# A nanobody against UPF0342 protein ERIC2_c34560

The target is UPF0342 protein ERIC2_c34560 from Paenibacillus: MNVHDKAHELARAIQESQEFREYKRCKEETDADPDTKRMLSDFRQRQFELQTKMFSGEEMNQEEADKIEKLYEVLNMNPAISRYFAAEQGFTVLMDDIQRITFGPVEELIRDSKAADEQ

The starting nanobody, numbered sequentially: EVQLVESGGGLVQPGGSLRLSCAASGFTSFFFSNIGWVRRAPGKGEELVAYINPSEGYTDYADSVKGRFTISADISKNTAYLQMNSLRVEDTAVYYCAKSRNAFSPRLVHWGQGTLVTVSS

This is the structural model for those sequences.
């Protein structure tokens, strides 16, 4: 059994997954629409600006958080952006699961070592 | 638990260049995060100098470093970089890598230990 061969098989399986295909479709759709792409870029710019203000002052913590949440809600009213956000989240969950599975043996080894020490 | 480890700091002359690296340890991915470089100069507060969302390729910079600094991410290495060119004495600071919990949360909540950059003749 070759670990690298199995890793390449996993990469192909990821590319063929519904999560990856949906993420890719939504990303291509939003990248191709200038208005949608501008709205996402504006959202990221606002995140940057608000984060910068957090370092400059103390008074903005609750009010600034409300502004970002409101902007996120407005973006989710756009059907293409909403689908993109959902697809990104779905693909993130898949990749988190894969990470958990692949690191499982190391986590178990560390856990077993701690249990032996407590005896 | 997420740990970020910065490297690449050092002593450099004005006009010089450095590249800082930030590697994530543990079970995290930079792809689904917002990543920033924050510096703290002696006697000054914190400044967010560079920001990237790797999944969308969005980058932004503080006015003080625009045109001189470039942030990037190599997803396959789970590493973010800050290329610093045309360095000035006022760029002297401890530089911290920071990341958000996910791409939807802008707040940078995971921080590295920092790496010292000294720009001096």
């Amino acid at each position: 059994m070759n670990v690298h061969d199995k890793a390449h098989e996993l990469a192909r399986a990821i590319q063929e997954s519904q999560e990856f295909r949906e993420y890719k479709r939504c990303k291509e759709e939003t990248d191709a629409d200038p208005d949608t792409k501008r709205m996402l870029s504006d959202f990221r710019q606002r995140q940057f600006e608000l984060q910068t203000k957090m370092f400059s002052g103390e008074e903005m913590n609750q009010e600034e958080a409300d502004k970002i949440e409101k902007l996120y809600e407005v973006l989710n009213m756009n059907p293409a952006i909403s689908r993109y956000f959902a697809a990104e989240q779905g693909f993130t969950v898949l990749m988190d699961d894969i990470q958990r599975i692949t690191f499982g043996p190391v986590e178990e080894l560390i856990r077993d070592s701690k249990a032996a020490d407590e005896q | 638990e997420v740990q970020l480890v910065e490297s690449g700091g050092g002593l450099v002359q004005p006009g010089g260049s450095l590249r800082l690296s930030c590697a994530a340890s543990g079970f995290t991915s930079f792809f689904f995060s917002n990543i920033g470089w924050v510096r703290r100069a002696p006697g000054k507060g914190e400044e967010l100098v560079a920001y990237i969302n790797p999944s969308e390729g969005y980058t932004d910079y503080a006015d003080s470093v625009k045109g001189r600094f470039t942030i990037s991410a190599d997803i396959s290495k789970n590493t973010a970089y800050l290329q610093m060119n045309s360095l000035r004495v006022e760029d002297t600071a401890v530089y911290y890598c920071a990341k958000s919990r996910n791409a939807f949360s802008p707040r940078l909540v995971h921080w590295g230990q920092g790496t010292l950059v000294t720009v001096s003749s």

All structures and binding outcomes here come from prediction, and none has been measured.

## Trial 1: Y58F

With Y58F, the predicted complex seems more loosely bound than the starting one. Tyr58, in the binder's CDR2, rests against target Arg44 and Gln45. Phenylalanine lacks only the hydroxyl, yet the variant has no reliable pose, suggesting that this group matters beside those polar residues.

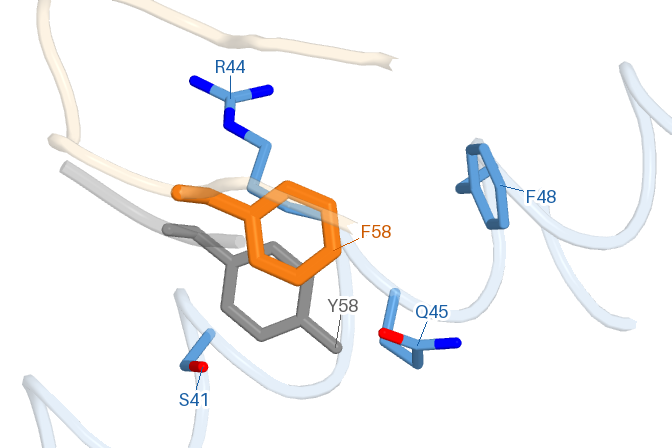
Y58F near target Ser41, Arg44, Gln45 and Phe48, with the old side chain gray, the new one orange and target residues blue. These views use one predicted model apiece and draw its polar contacts as dashes; only those that persist from model to model count as bonds in the text.

## Trial 2: R107E

The replacement R107E greatly hurts predicted binding. Arg107 in CDR3 lies against target Met54, whereas the glutamate variant cannot be placed with confidence. Either the shorter chain or the reversed charge could be responsible.

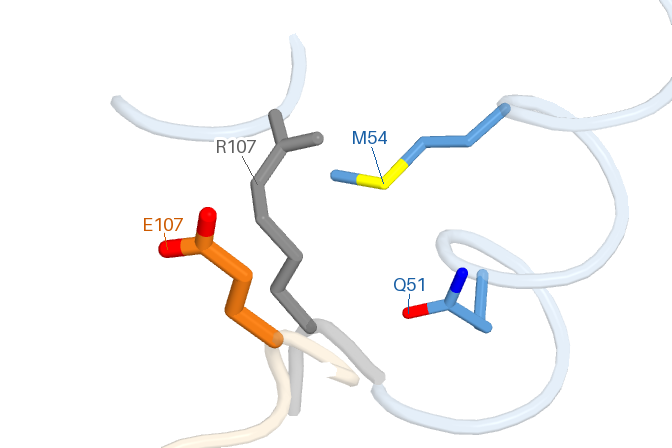
R107E overlaid on the earlier pose, near target Gln51 and Met54.

## Trial 3: N53S

Computationally, the binder carrying N53S binds less well than the current lead, still the starting design. Asn53 in CDR2 touches target Arg44. Serine leaves the pose uncertain, perhaps because it is too short to maintain that contact.

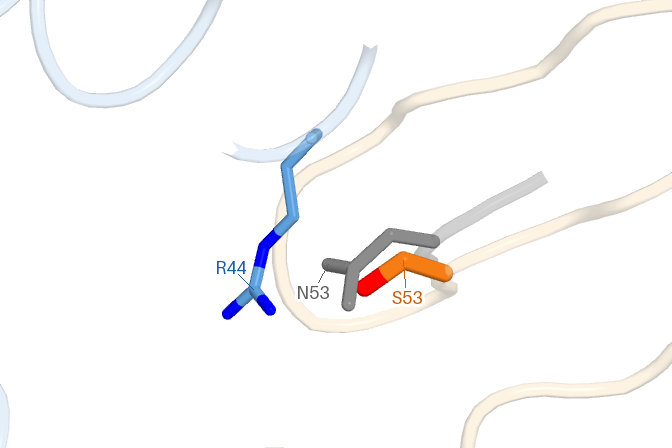
N53S beside target Arg44.

## Trial 4: Y58K

With Y58K, the modelled complex seems far more loosely bound. The binder loses the ring that meets target Arg44 and Gln45, and no dependable pose emerges. Lysine's positive charge may also repel the arginine.

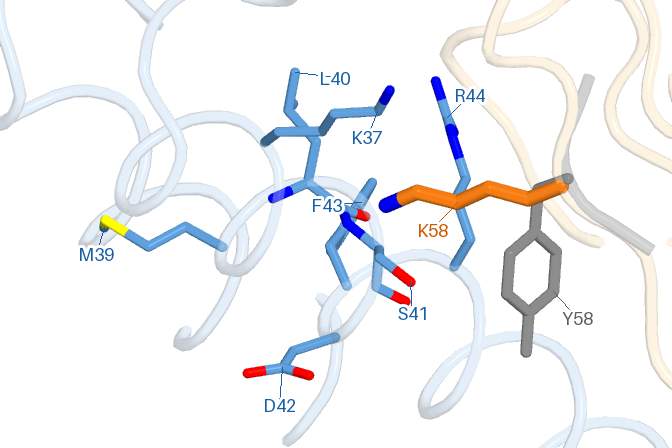
Y58K overlaid on the earlier pose, with target residues including Lys37, Ser41 and Arg44.

## Trial 5: F104L

F104L helps predicted binding, and the variant becomes the current lead. Phe104 in CDR3 sits against target Tyr72 and Phe85. Leucine keeps these partners, reaches target Phe43 and forms a backbone hydrogen bond to target Gln47. The smaller, more flexible hydrophobic side chain may let the loop settle better.

Elsewhere, binder Thr28 gains contact with target Thr92 and a hydrogen bond to Asp96, and binder Asn34 hydrogen-bonds to target Gln47. Binder Glu56 loses its packing against target Arg44.

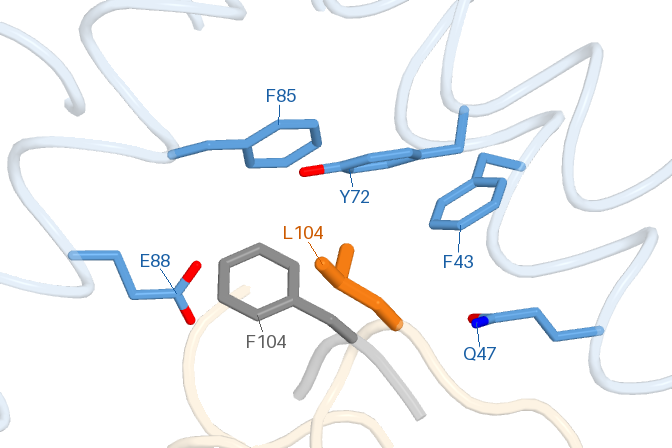
F104L among target Phe43, Gln47, Tyr72, Phe85 and Glu88.

## Trial 6: S55D

The binder carrying S55D is computed to bind far less well than the current lead. Ser55 in CDR2 hydrogen-bonds through its backbone to target Lys27. Aspartate might seem a natural partner for lysine, but it yields no trustworthy pose. Repulsion from nearby target Glu88 is one possible cause.

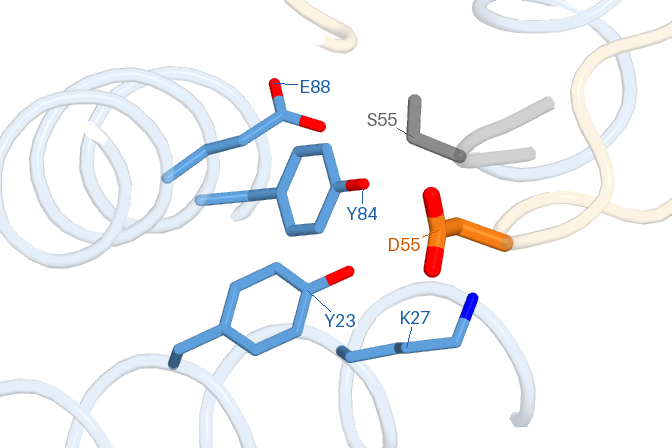
S55D near target Tyr23, Lys27, Tyr84 and Glu88.

## Trial 7: N34S

With N34S, the complex is predicted to be looser. Asn34 in CDR1 hydrogen-bonds to target Gln47, while serine, probably too short, makes no lasting target contact. Binder Thr28 also loses target Thr92 and Asp96, and new packing by binder Phe27 and Pro106 apparently fails to compensate.

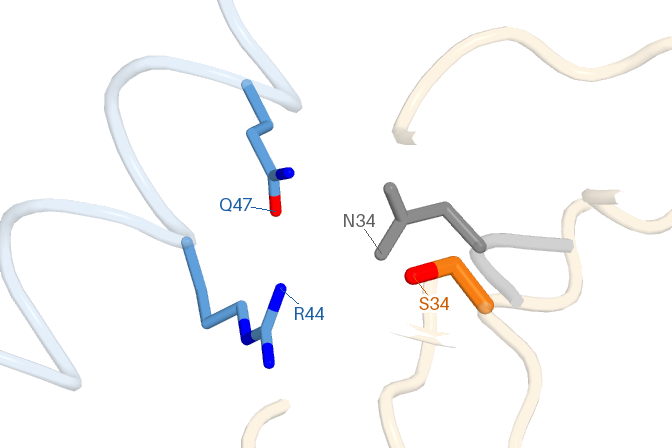
N34S near target Arg44 and Gln47.

## Trial 8: F32Y

F32Y sharply weakens predicted binding. Phe32 in CDR1 nestles among target Tyr23, Glu88, Phe91 and Thr92. The tyrosine variant cannot be positioned reliably, suggesting that the added hydroxyl is hard to accommodate there.

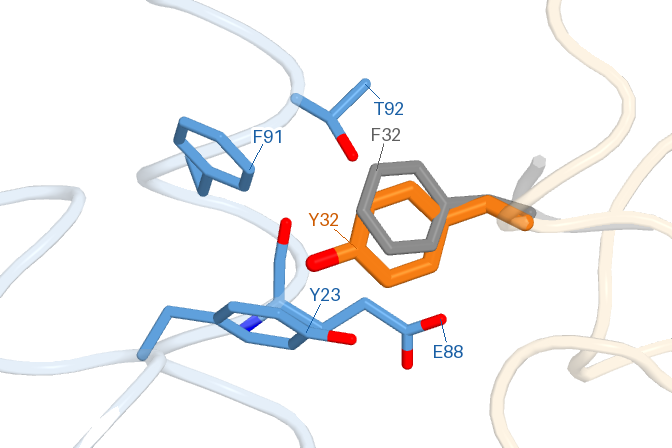
F32Y overlaid on the earlier pose, among target Tyr23, Glu88, Phe91 and Thr92.

## Trial 9: Y58N

Computationally, the binder carrying Y58N compares very unfavorably with the current lead. Asparagine can hydrogen-bond but offers no ring to lay against target Arg44 and Gln45, and the pose is unresolved. Together with Y58F and Y58K, this suggests that both ring and hydroxyl contribute.

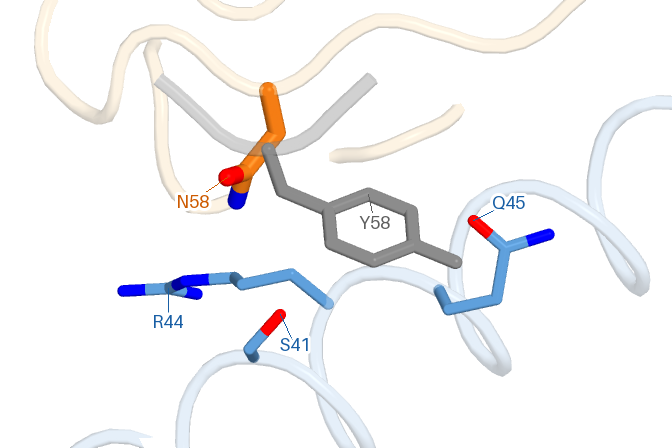
Y58N near target Ser41, Arg44 and Gln45.

## Trial 10: N53L

With N53L, the modelled complex seems more tightly bound, and the replacement joins F104L in the current lead. Like asparagine, leucine contacts target Arg44, but it may cover the arginine's hydrocarbon stem better than either asparagine or serine.

Binder Tyr58 gains a hydrogen bond to the backbone of target Gln45, and binder Phe27 trades target Met95 for target Phe103. The improvement comes even though binder Thr28 loses target Thr92 and Asp96, and binder Glu56 approaches the like-charged target Glu88.

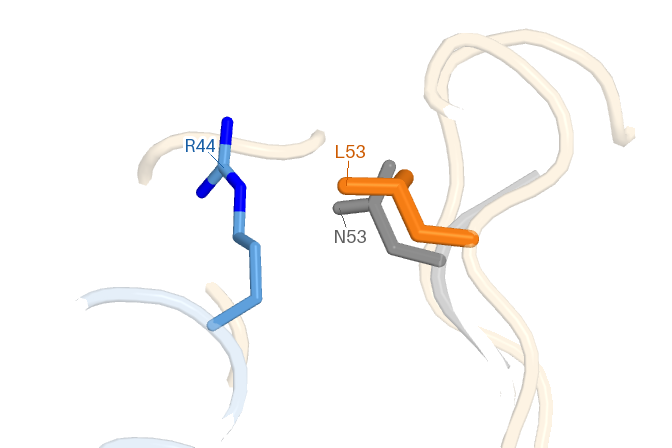
N53L beside target Arg44.

## Trial 11: A103F

A103F hurts predicted binding. Ala103 in CDR3 makes a backbone hydrogen bond to target Arg44. Phenylalanine keeps it and adds contact with target Glu88, while binder Glu56 regains packing against Arg44. These gains do not explain the result, although a nonpolar ring may hinder hydration of the Glu88 carboxylate.

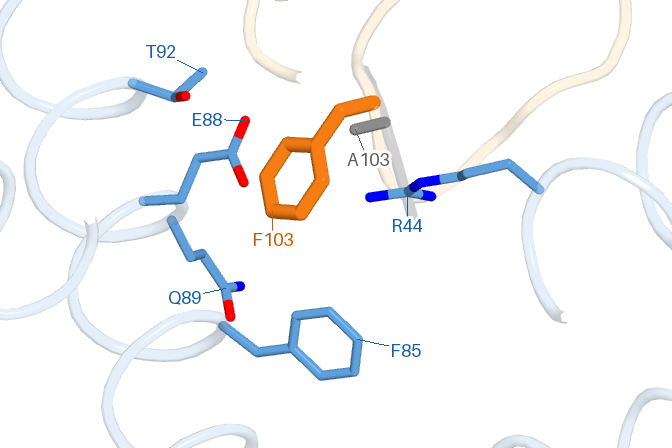
A103F near target Arg44, Phe85, Glu88, Gln89 and Thr92.

## Trial 12: F32S

The binder carrying F32S is predicted to bind less well than the current lead. In that lead, binder Phe32 touches target Tyr23, Glu88 and Phe91, whereas serine meets only Thr92. The loss of aromatic packing is the likely cost.

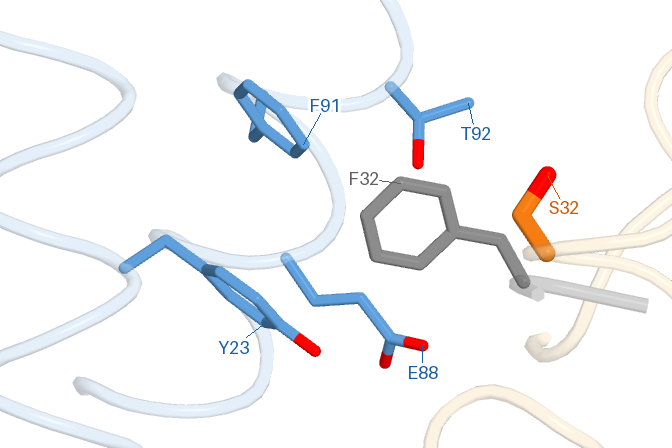
F32S among target Tyr23, Glu88, Phe91 and Thr92.

## Trial 13: F32Y alongside Leu53

With F32Y, now made in a lead containing Leu53, the predicted complex again seems looser, though the drop is smaller than before. Tyrosine lies against target Phe91 and Thr92 but gives up Tyr23 and Glu88, while binder Glu56 regains packing against target Arg44. The hydroxyl may push the ring out of its preferred seat.

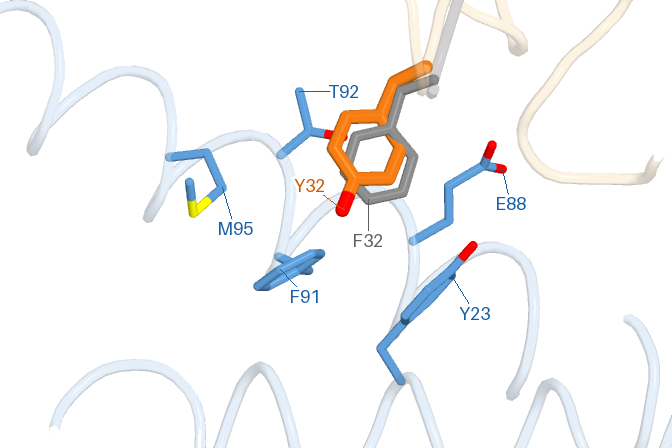
F32Y among target Tyr23, Glu88, Phe91, Thr92 and Met95.

## Trial 14: A103S

A103S improves predicted binding and is carried into the current lead. Serine retains alanine's backbone hydrogen bond to target Arg44, adds another to Gln47 and hydrogen-bonds to Glu88. A small hydroxyl-bearing side chain plausibly suits this carboxylate better than a methyl group or a ring.

Binder Thr28 also gains contact with target Met95 and recovers its bond to Asp96, while binder Phe27 leaves target Phe103.

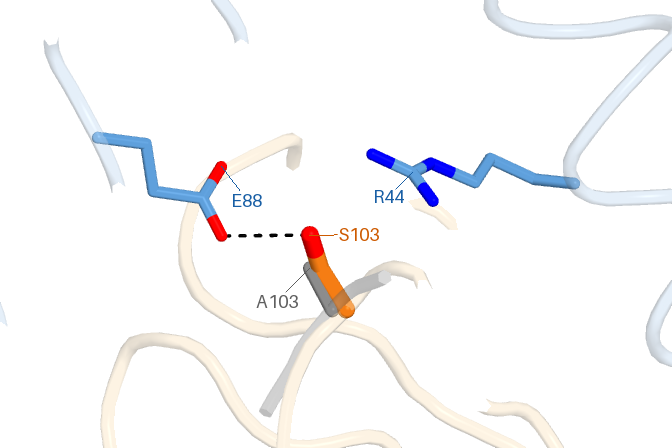
A103S near target Arg44 and Glu88.

## Trial 15: L53E

Computationally, the binder carrying L53E binds far less well than the current lead. Binder Leu53 rests against target Arg44, and although glutamate could in principle form a salt bridge there, no convincing pose results. With binder Glu56 and target Glu88 already close together, further negative charge may be costly.

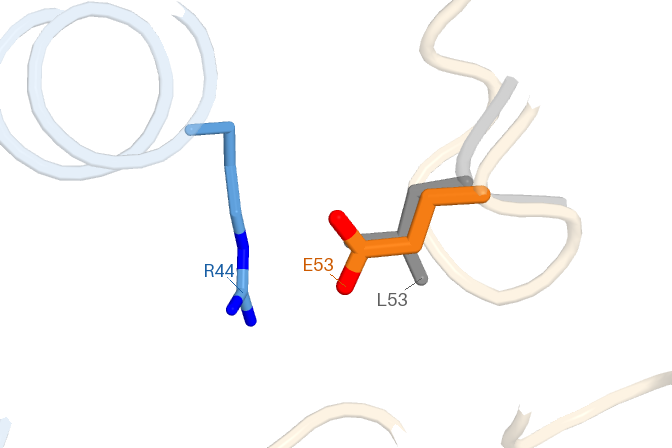
L53E beside target Arg44.

## Trial 16: L108V

With L108V, the modelled complex seems much more loosely bound. Leu108 in CDR3 lies against target Gln51 and Phe55 and makes a backbone hydrogen bond to Gln51. Valine holds no persistent target contact, and the pose shifts.

Binder Val38 moves from target Phe55 to Thr52, and binder Thr28 loses target Met95 and Asp96, while binder Asn34 and Glu46 find new contacts. The shorter, beta-branched valine may be unable to anchor this end of the loop.

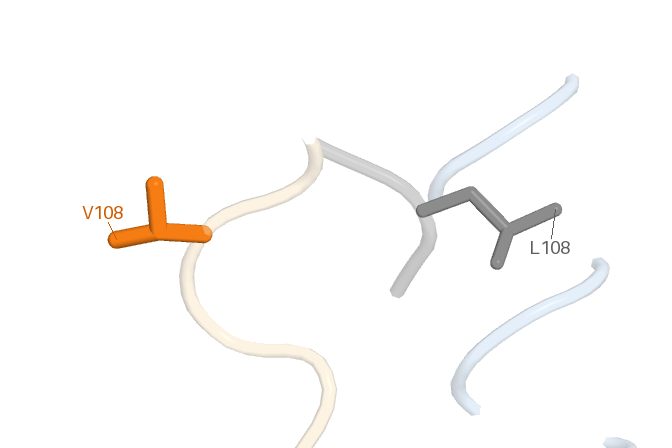
L108V with the old binder overlaid on the new pose, where no target residue is close enough to be drawn.

## The final design: N53L, A103S and F104L

The best design overall is the lead from trial 14: EVQLVESGGGLVQPGGSLRLSCAASGFTSFFFSNIGWVRRAPGKGEELVAYILPSEGYTDYADSVKGRFTISADISKNTAYLQMNSLRVEDTAVYYCAKSRNSLSPRLVHWGQGTLVTVSS

It is predicted to bind far better than the starting nanobody, with moderate confidence in the modelled interface.

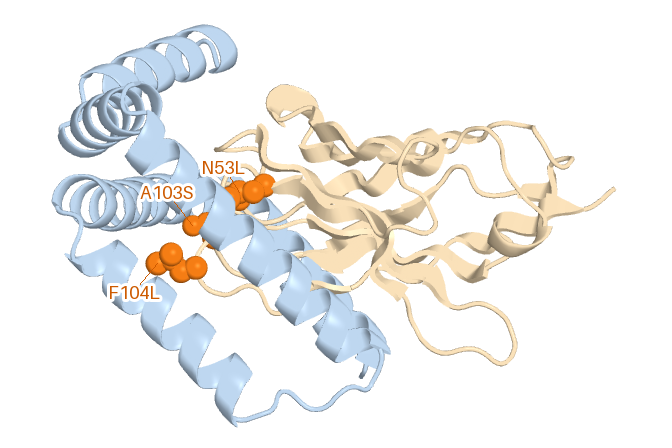
The final complex, with the target pale blue, the binder pale orange and the side chains changed by N53L, A103S and F104L as orange spheres.

## What this target wants from a binder

Around target Arg44 and Gln45, the predictions favor leucine at binder position 53 and tyrosine at 58. In CDR3, they favor a small hydrogen-bond donor at 103 facing target Glu88, leucine at 104 against target Phe85, arginine over glutamate at 107 beside target Met54, and leucine at 108 reaching target Gln51 and Phe55.

In CDR1, they favor phenylalanine at 32 against target Tyr23 and Phe91. They also prefer asparagine to serine at 34, although its bond to target Gln47 is not evident in the final model. Binder framework residues Val38, Glu46, Leu48 and Trp111 surround target Phe55, but their contribution is untested.

The predictions argue against acidic replacements at binder positions 53, 55 and 107, even where a basic target residue is close. They also disfavor shortening 34, 53 or 108, removing the ring at 32 or 58, exchanging phenylalanine and tyrosine at either of those positions, and placing a bulky ring at 103.